Mutations in a minibinder designed against UPF0235 protein RAS1_40680

The target was the UPF0235 protein RAS1_40680 from Planctomycetota. Its binding site consisted mainly of strands and neighboring loops, with a small contribution from a helix.

Target sequence: MTLDCLQLTESPAGVEFQIKVVPGASRDRVAGVLGTALKIAVSAPPEAGKANAAIIELLAARLAVRRKDVEIVSGHTQARKRIRVAGVSAVEVRQRLRQSDG

Starting sequence of the 67-residue binder: SEEEERALFGPPGTPAHRTMLWQQEFYNDRREERNEPPLSRSEFAELMGRLFREGEIDNLADWLIEQ

A model of the two together, with the target as the first chain:
């Protein structure tokens, strides 16, 4: 997975990046990069926070952080969202996103 | 047509309709990366209907994420 174009912003609060979400997929997964954003598929529909909860679960597991460490900071009702992850560096985020897991 | 759109994507305000809107947004972001104009809702609906009719896709989201 090529992550060269993925834009990560590091701050004292953690690492921020954009995601672009496709709901209705057969399974949840991180699927690479689109532009400067991370592509994410989720099976959950975009209703009653279901898609957002699935995104938080997926990213927490992939980045080896707790769910409370993952925050959607903007775009709660849109496919394009901004994410903040506490407790990790940009280097760690890139490393963990590059790891293959099924 | 408007009737075909509603049949494929459901009435406005439903979960199915919201799913389609996010999927359209995603696809148009991909088109922007390719310097292609965005598809309108009716154009997107027509493309998706054609893909299903021609047997090219079983799940639109799975197809979209790979584009």
């Amino acid at each position: 997975m090529t992550l060269d174009c993925l834009q990560l912003t590091e701050s004292p609060a953690g690492v921020e990046f954009q995601i672009k979400v496709v709901p209705g997929a057969s399974r949840d997964r991180v699927a690479g990069v689109l532009g400067t954003a991370l592509k994410i598929a989720v099976s959950a529909p975009p209703e009653a926070g279901k898609a957002n909860a699935a995104i938080i679960e997926l990213l927490a597991a992939r980045l080896a952080v707790r769910r409370k460490d993952v925050e959607i900071v903007s775009g709660h009702t849109q496919a394009r969202k901004r994410i903040r992850v506490a407790g990790v560096s940009a280097v760690e985020v890139r490393q963990r996103l590059r790891q293959s897991d099924g | 047509s408007e009737e075909e759109e509603r049949a494929l994507f459901g009435p406005p305000g439903t979960p199915a309709h919201r799913t389609m809107l996010w999927q359209q947004e995603f696809y148009n972001d991909r088109r922007e990366e390719r310097n292609e104009p965005p598809l309108s809702r009716s154009e997107f609906a027509e493309l998706m209907g054609r893909l299903f009719r021609e047997g090219e896709i079983d799940n639109l989201a799975d197809w979209l994420i790979e584009q």

The binder met the site chiefly through its second and fourth helices. Each design was made from, and compared with, the best sequence so far, called the parent sequence; mutated positions always belong to the binder. All structures were computed, and every effect on binding was a judgment from a model's assessment of the predicted interface, not a measurement.

The first design changed W to Y at position 22, F to G at position 26 and N to E at position 59. Binder W22 had nestled among target V21, P23, P46, A51, T77 to A79 and K81. Binder F26 had covered target K20, V22, L34 and K39, and binder N59 had hydrogen-bonded to the target G24 backbone. The combination was predicted to be very harmful. The binder could no longer be placed reliably, probably because shrinking one aromatic side chain and removing another sacrificed much buried surface.

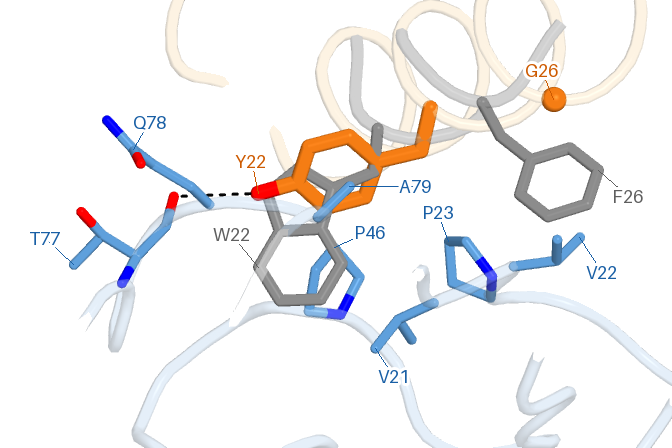
W to Y at position 22 and F to G at position 26, with old side chains gray, new ones orange and target residues, including V22, P23 and P46, blue. The close-ups each come from a single predicted structure, whose polar contacts are dashed; a bond that most other predictions lack is treated as absent in the text.

Next, R to W at position 30 accompanied A to L at position 61. The arginine had touched target L34, and the alanine target G24 and A25. Predicted binding diminished sharply. The tryptophan still met L34, but the leucine only grazed G24, and binder N59 and D62 lost their hydrogen bonds to that loop, suggesting that leucine pushed it away.

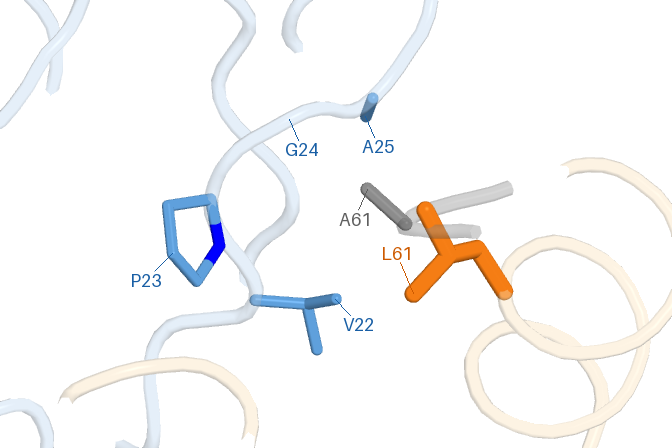
A to L at position 61, beside target V22 to A25.

Another design paired R to F at position 30, against target L34, with E to A at position 32, which had no lasting target contact. This was predicted to be helpful, and it became the parent sequence. The phenylalanine rested on L34, while the alanine stayed off the interface. A nonpolar ring may suit leucine better than arginine does, although neither mutation was tested alone.

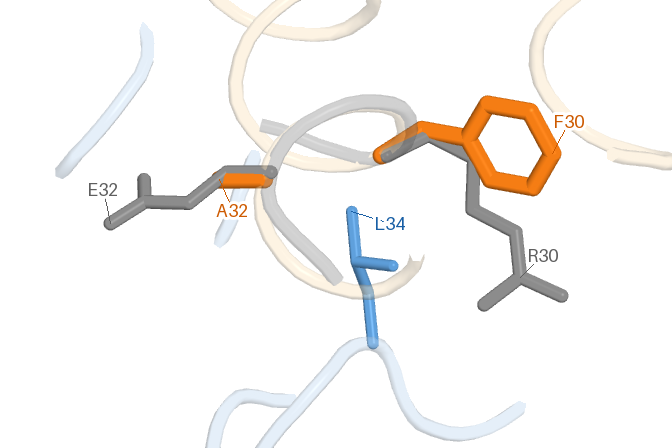
R to F at position 30 and E to A at position 32, with target L34.

E to D at position 25 was then combined with A to N at position 61. The glutamate had hydrogen-bonded to the backbone of target A79 and R80 and formed a salt bridge with R80; the alanine had adjoined target G24 and A25. The pair was predicted to diminish binding greatly. Aspartate kept the salt bridge but seemed too short for the backbone bonds. Asparagine bonded to the backbone of target P23 and G24, but binder Q23 lost its hold on P23, so the new bonds may have displaced a useful one.

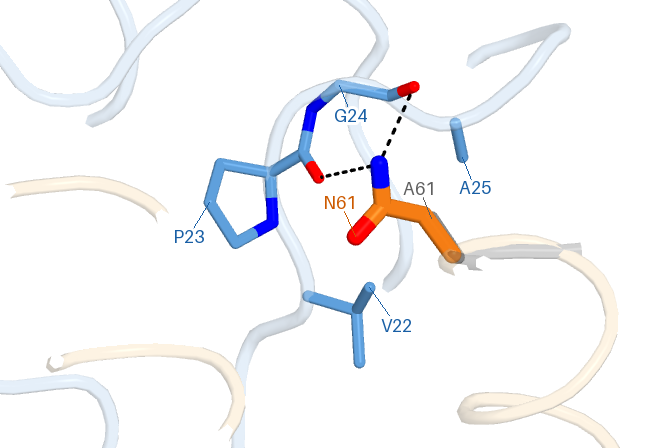
A to N at position 61, near target V22 to A25.

A to F at position 61 came with L to A at position 64, replacing the alanine beside target G24 and A25 and a leucine against target V22. The predicted effect was severely harmful. No dependable binding arrangement emerged, plausibly because the ring crowded the loop while the smaller residue left V22 less covered.

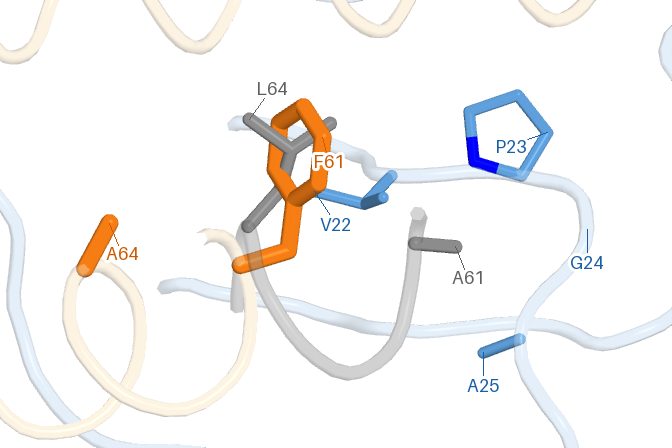
A to F at position 61 and L to A at position 64, laid onto the parent's pose beside target V22 to A25.

The following design carried E to W at position 25, where glutamate had bonded to target A79 and R80, and A to T at position 61, next to target G24 and A25. It was predicted to be very harmful. Tryptophan touched A79 without the polar bonds, and threonine bonded to the target P23 backbone. Binder W22 also lost contact with target A51 and its hydrogen bond to target T77, suggesting that the disturbance spread.

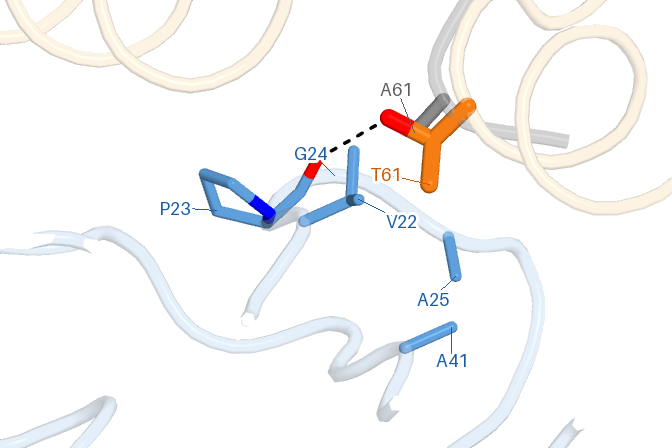
A to T at position 61, with target V22 to A25 and A41.

E to S at position 2 was introduced with Q to H at position 23. The glutamate had made no steady target contact, whereas the glutamine had leaned on target P23 and hydrogen-bonded to its backbone. Together they were predicted to boost binding, and both were carried forward. Histidine reproduced the glutamine's interactions and serine added none, so the contacts did not explain the gain.

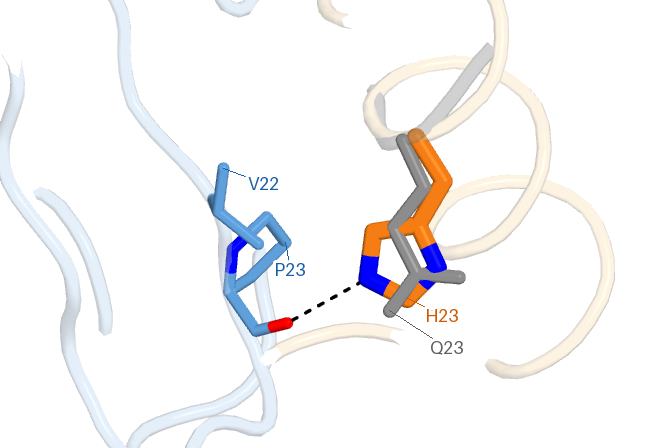
Q to H at position 23, beside target V22 and P23.

R to M at position 18 was paired with E to D at position 33. The arginine had touched target P46 and formed a salt bridge with target E47, and the glutamate had reached target L34 and G35. The mutations were predicted to be harmless, though without benefit, and were not kept. Methionine lay against P46 and E47, and aspartate retained L34. The salt bridge appeared dispensable.

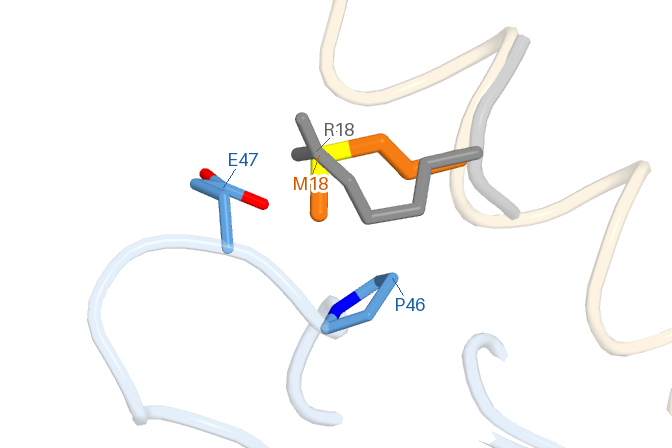
R to M at position 18, with target P46 and E47.

In the fourth helix, L to M at position 64 accompanied I to W at position 65. Both original residues had touched target V22, and the isoleucine also target A31, K39, I40 and A41. Binding was predicted to diminish substantially. Tryptophan kept those partners and added target R29, but methionine scarcely reached V22, and binder F26, D29 and E33 each lost some contact. The large ring may have altered how the binder sat on the strands.

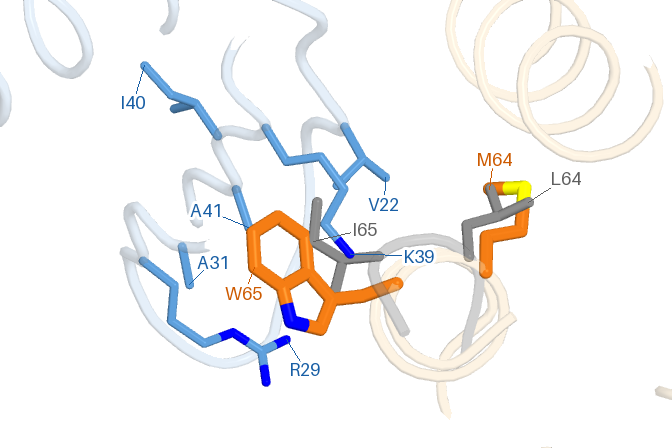
I to W at position 65 and L to M at position 64, near target V22, R29, A31 and K39 to A41.

One design combined R to P at position 18, F to L at position 30 and D to S at position 62. The old residues had engaged target P46 and E47, target L34 and, through hydrogen bonds, target S26, respectively. Predicted binding was essentially unchanged, and the parent sequence stayed. Proline and leucine kept the same partners, while serine only brushed S26, implying that those hydrogen bonds were not essential here.

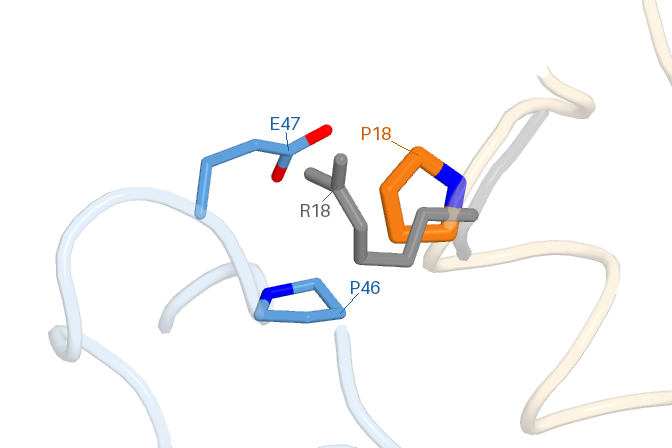
R to P at position 18, beside target P46 and E47.

R to N at position 18, facing target P46 and E47, was tried with L to I at position 64, facing target V22. This design was predicted to be neutral and was not adopted. Asparagine kept only P46, and isoleucine still met V22, apparently an adequate substitute of similar size and chemistry.

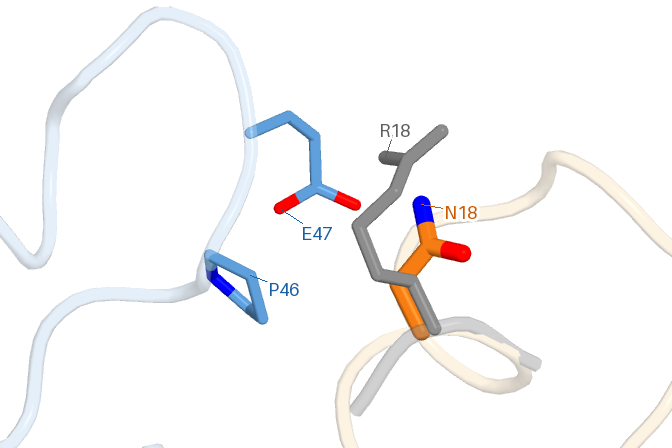
R to N at position 18, near target P46 and E47.

Next came F to M at position 26 and D to N at position 62. The ring had spanned target K20, V22, L34 and K39, and the aspartate had hydrogen-bonded to target S26. The pair was predicted to be harmful. Both replacements kept those interactions, but binder W22 and E25 lost hydrogen bonds to target T77 and A79, respectively. Since position 62 had tolerated serine, loss of the rigid ring was the likelier cause.

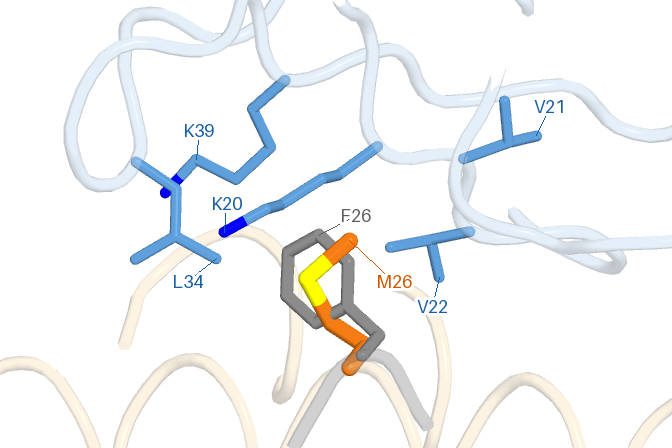
F to M at position 26, among target K20, V22, L34 and K39.

E to V at position 25 joined I to D at position 65. The glutamate had bonded to target A79 and R80, and the isoleucine had covered target V22, A31 and K39 to A41. Modelled binding diminished steeply. Valine merely touched R80, while aspartate formed a salt bridge with target R29 but abandoned most of the isoleucine's patch. The new charge pair probably could not offset the lost burial and polar bonds.

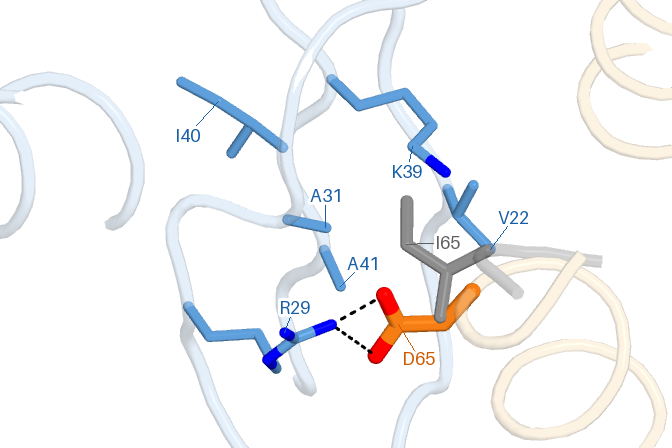
I to D at position 65, with target V22, R29, A31 and K39 to A41.

A to Q at position 16, which lacked a steady target contact, was combined with R to I at position 18, where arginine had met target P46 and E47. The design was predicted to be helpful and became the parent sequence. Isoleucine touched P46 without the salt bridge, and glutamine found no partner. A branched nonpolar side chain might suit the proline ring, but earlier replacements had touched it without a gain, leaving the cause uncertain.

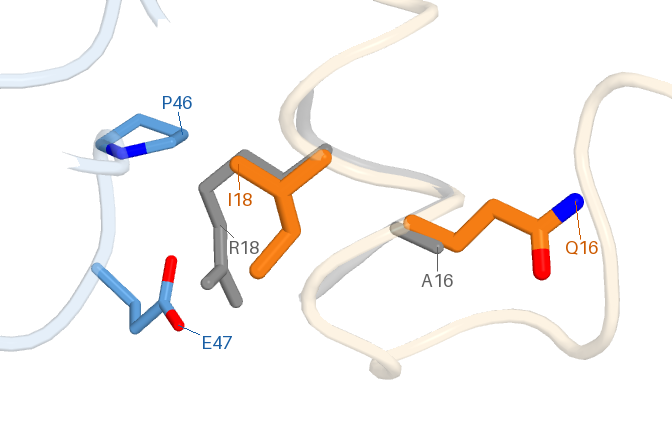
R to I at position 18 and A to Q at position 16, with target P46 and E47.

A further design changed Q to L at position 24, R to Q at position 34 and E to K at position 56, none of which had consistently touched the target. These mutations were predicted to boost binding and were all retained. The new residues also stayed off the interface, so contacts offered no explanation; an effect on the binder's own fold was possible.

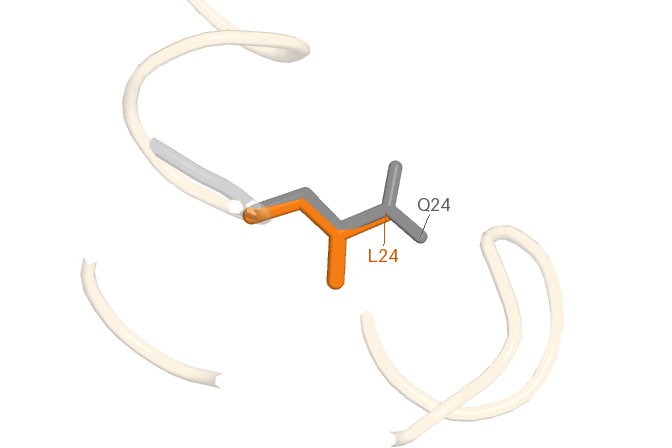
Q to L at position 24, with no target residue close enough to be drawn.

H to V at position 23 was paired with A to V at position 61. The histidine had hydrogen-bonded to the target P23 backbone, and the alanine had sat against target G24 and A25. A strongly harmful effect was predicted. Binder V23 hardly reached the proline, binder V61 added target V22, and binder E25 lost its hydrogen bonds to the target backbone. Valine's inability to form side-chain hydrogen bonds and its extra bulk at position 61 may both have mattered.

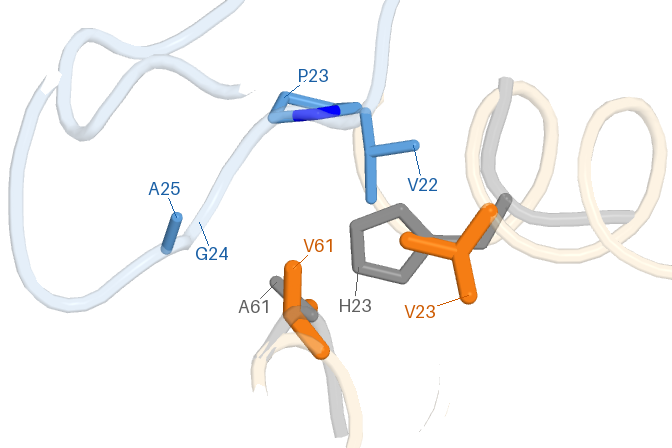
A to V at position 61 and H to V at position 23, beside target V22 to A25.

E to Y at position 25 and I to E at position 65 replaced the glutamate bonded to target A79 and R80 and the isoleucine lying across the target strands. They were predicted to diminish binding greatly. Tyrosine only skimmed A79. The new glutamate formed a salt bridge with target R29 but left target V22 and I40, again suggesting that charge was a poor substitute for nonpolar fit there.

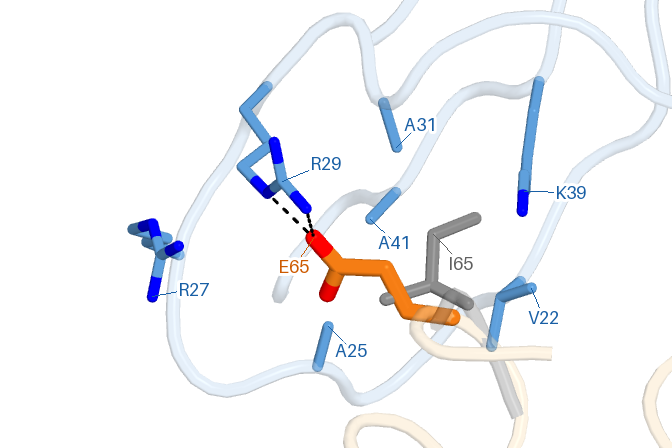
I to E at position 65, near target V22, R29, A31, K39 and A41.

D to V at position 62, which had bonded to target S26, accompanied I to A at position 65, which had covered the patch around target V22 and A41. The design was predicted to be harmful. Valine made little contact with S26, and alanine kept only the backbone hydrogen bond to target K39. Given the earlier tolerance at position 62, the uncovered patch was the more probable cause.

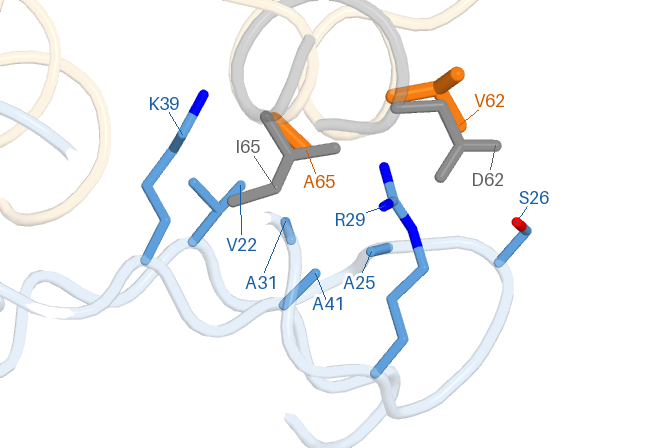
I to A at position 65 and D to V at position 62, with target V22, S26, A31, K39 and A41.

H to W at position 23 was combined with E to T at position 33. The histidine had bonded to target P23, and the glutamate had touched target L34 and G35. The pair was predicted to be harmless but no better, and was not kept. Tryptophan preserved the hydrogen bond, presumably through its ring NH, while threonine's faint contacts suggested that position 33 contributed little.

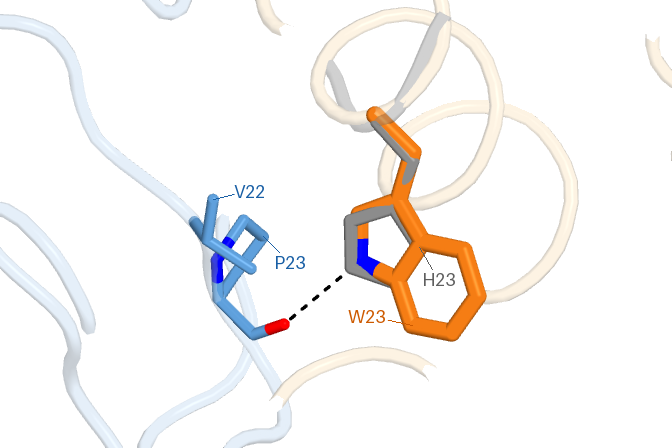
H to W at position 23, beside target V22 and P23.

The best design overall had the sequence: SSEEERALFGPPGTPQHITMLWHLEFYNDFRAEQNEPPLSRSEFAELMGRLFREGKIDNLADWLIEQ

It carried the new binder residues S2, Q16, I18, H23, L24, F30, A32, Q34 and K56. Together they were predicted to boost binding greatly over the start, with a confidently modelled interface, although only I18, H23 and F30 among them steadily touched the target.

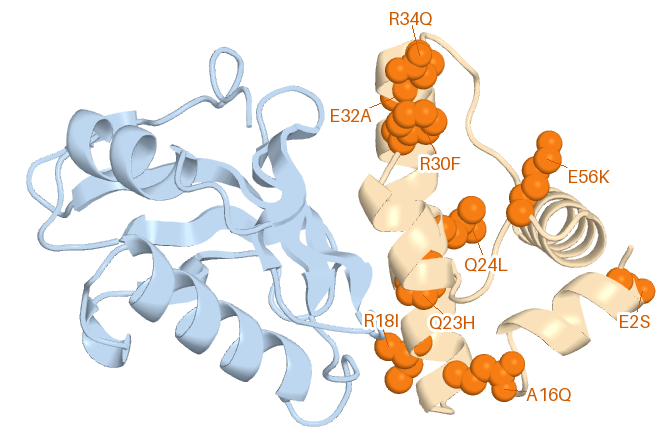
The final complex, with the target pale blue, the binder pale orange and side chains that differ from the start as orange spheres.

Because mutations always came in groups, preferences at single positions remained inferences. The predictions favored an interface carried by aromatic binder residues W22, between target P23, P46 and the T77 to A79 loop, and F26, over target V22 and L34, together with aliphatic I65 on the strands and leucine or isoleucine at position 64. They also favored glutamate at position 25 to reach the backbone of target A79 and R80, a hydrogen-bond donor at position 23 for target P23, and a small alanine at position 61 against target G24 and A25. Phenylalanine or leucine suited position 30, while positions 18, 33 and 62 allowed some variety. The predictions argued against enlarging position 61, replacing E25, shrinking W22 or F26, or putting an acidic, very small or very bulky side chain at position 65.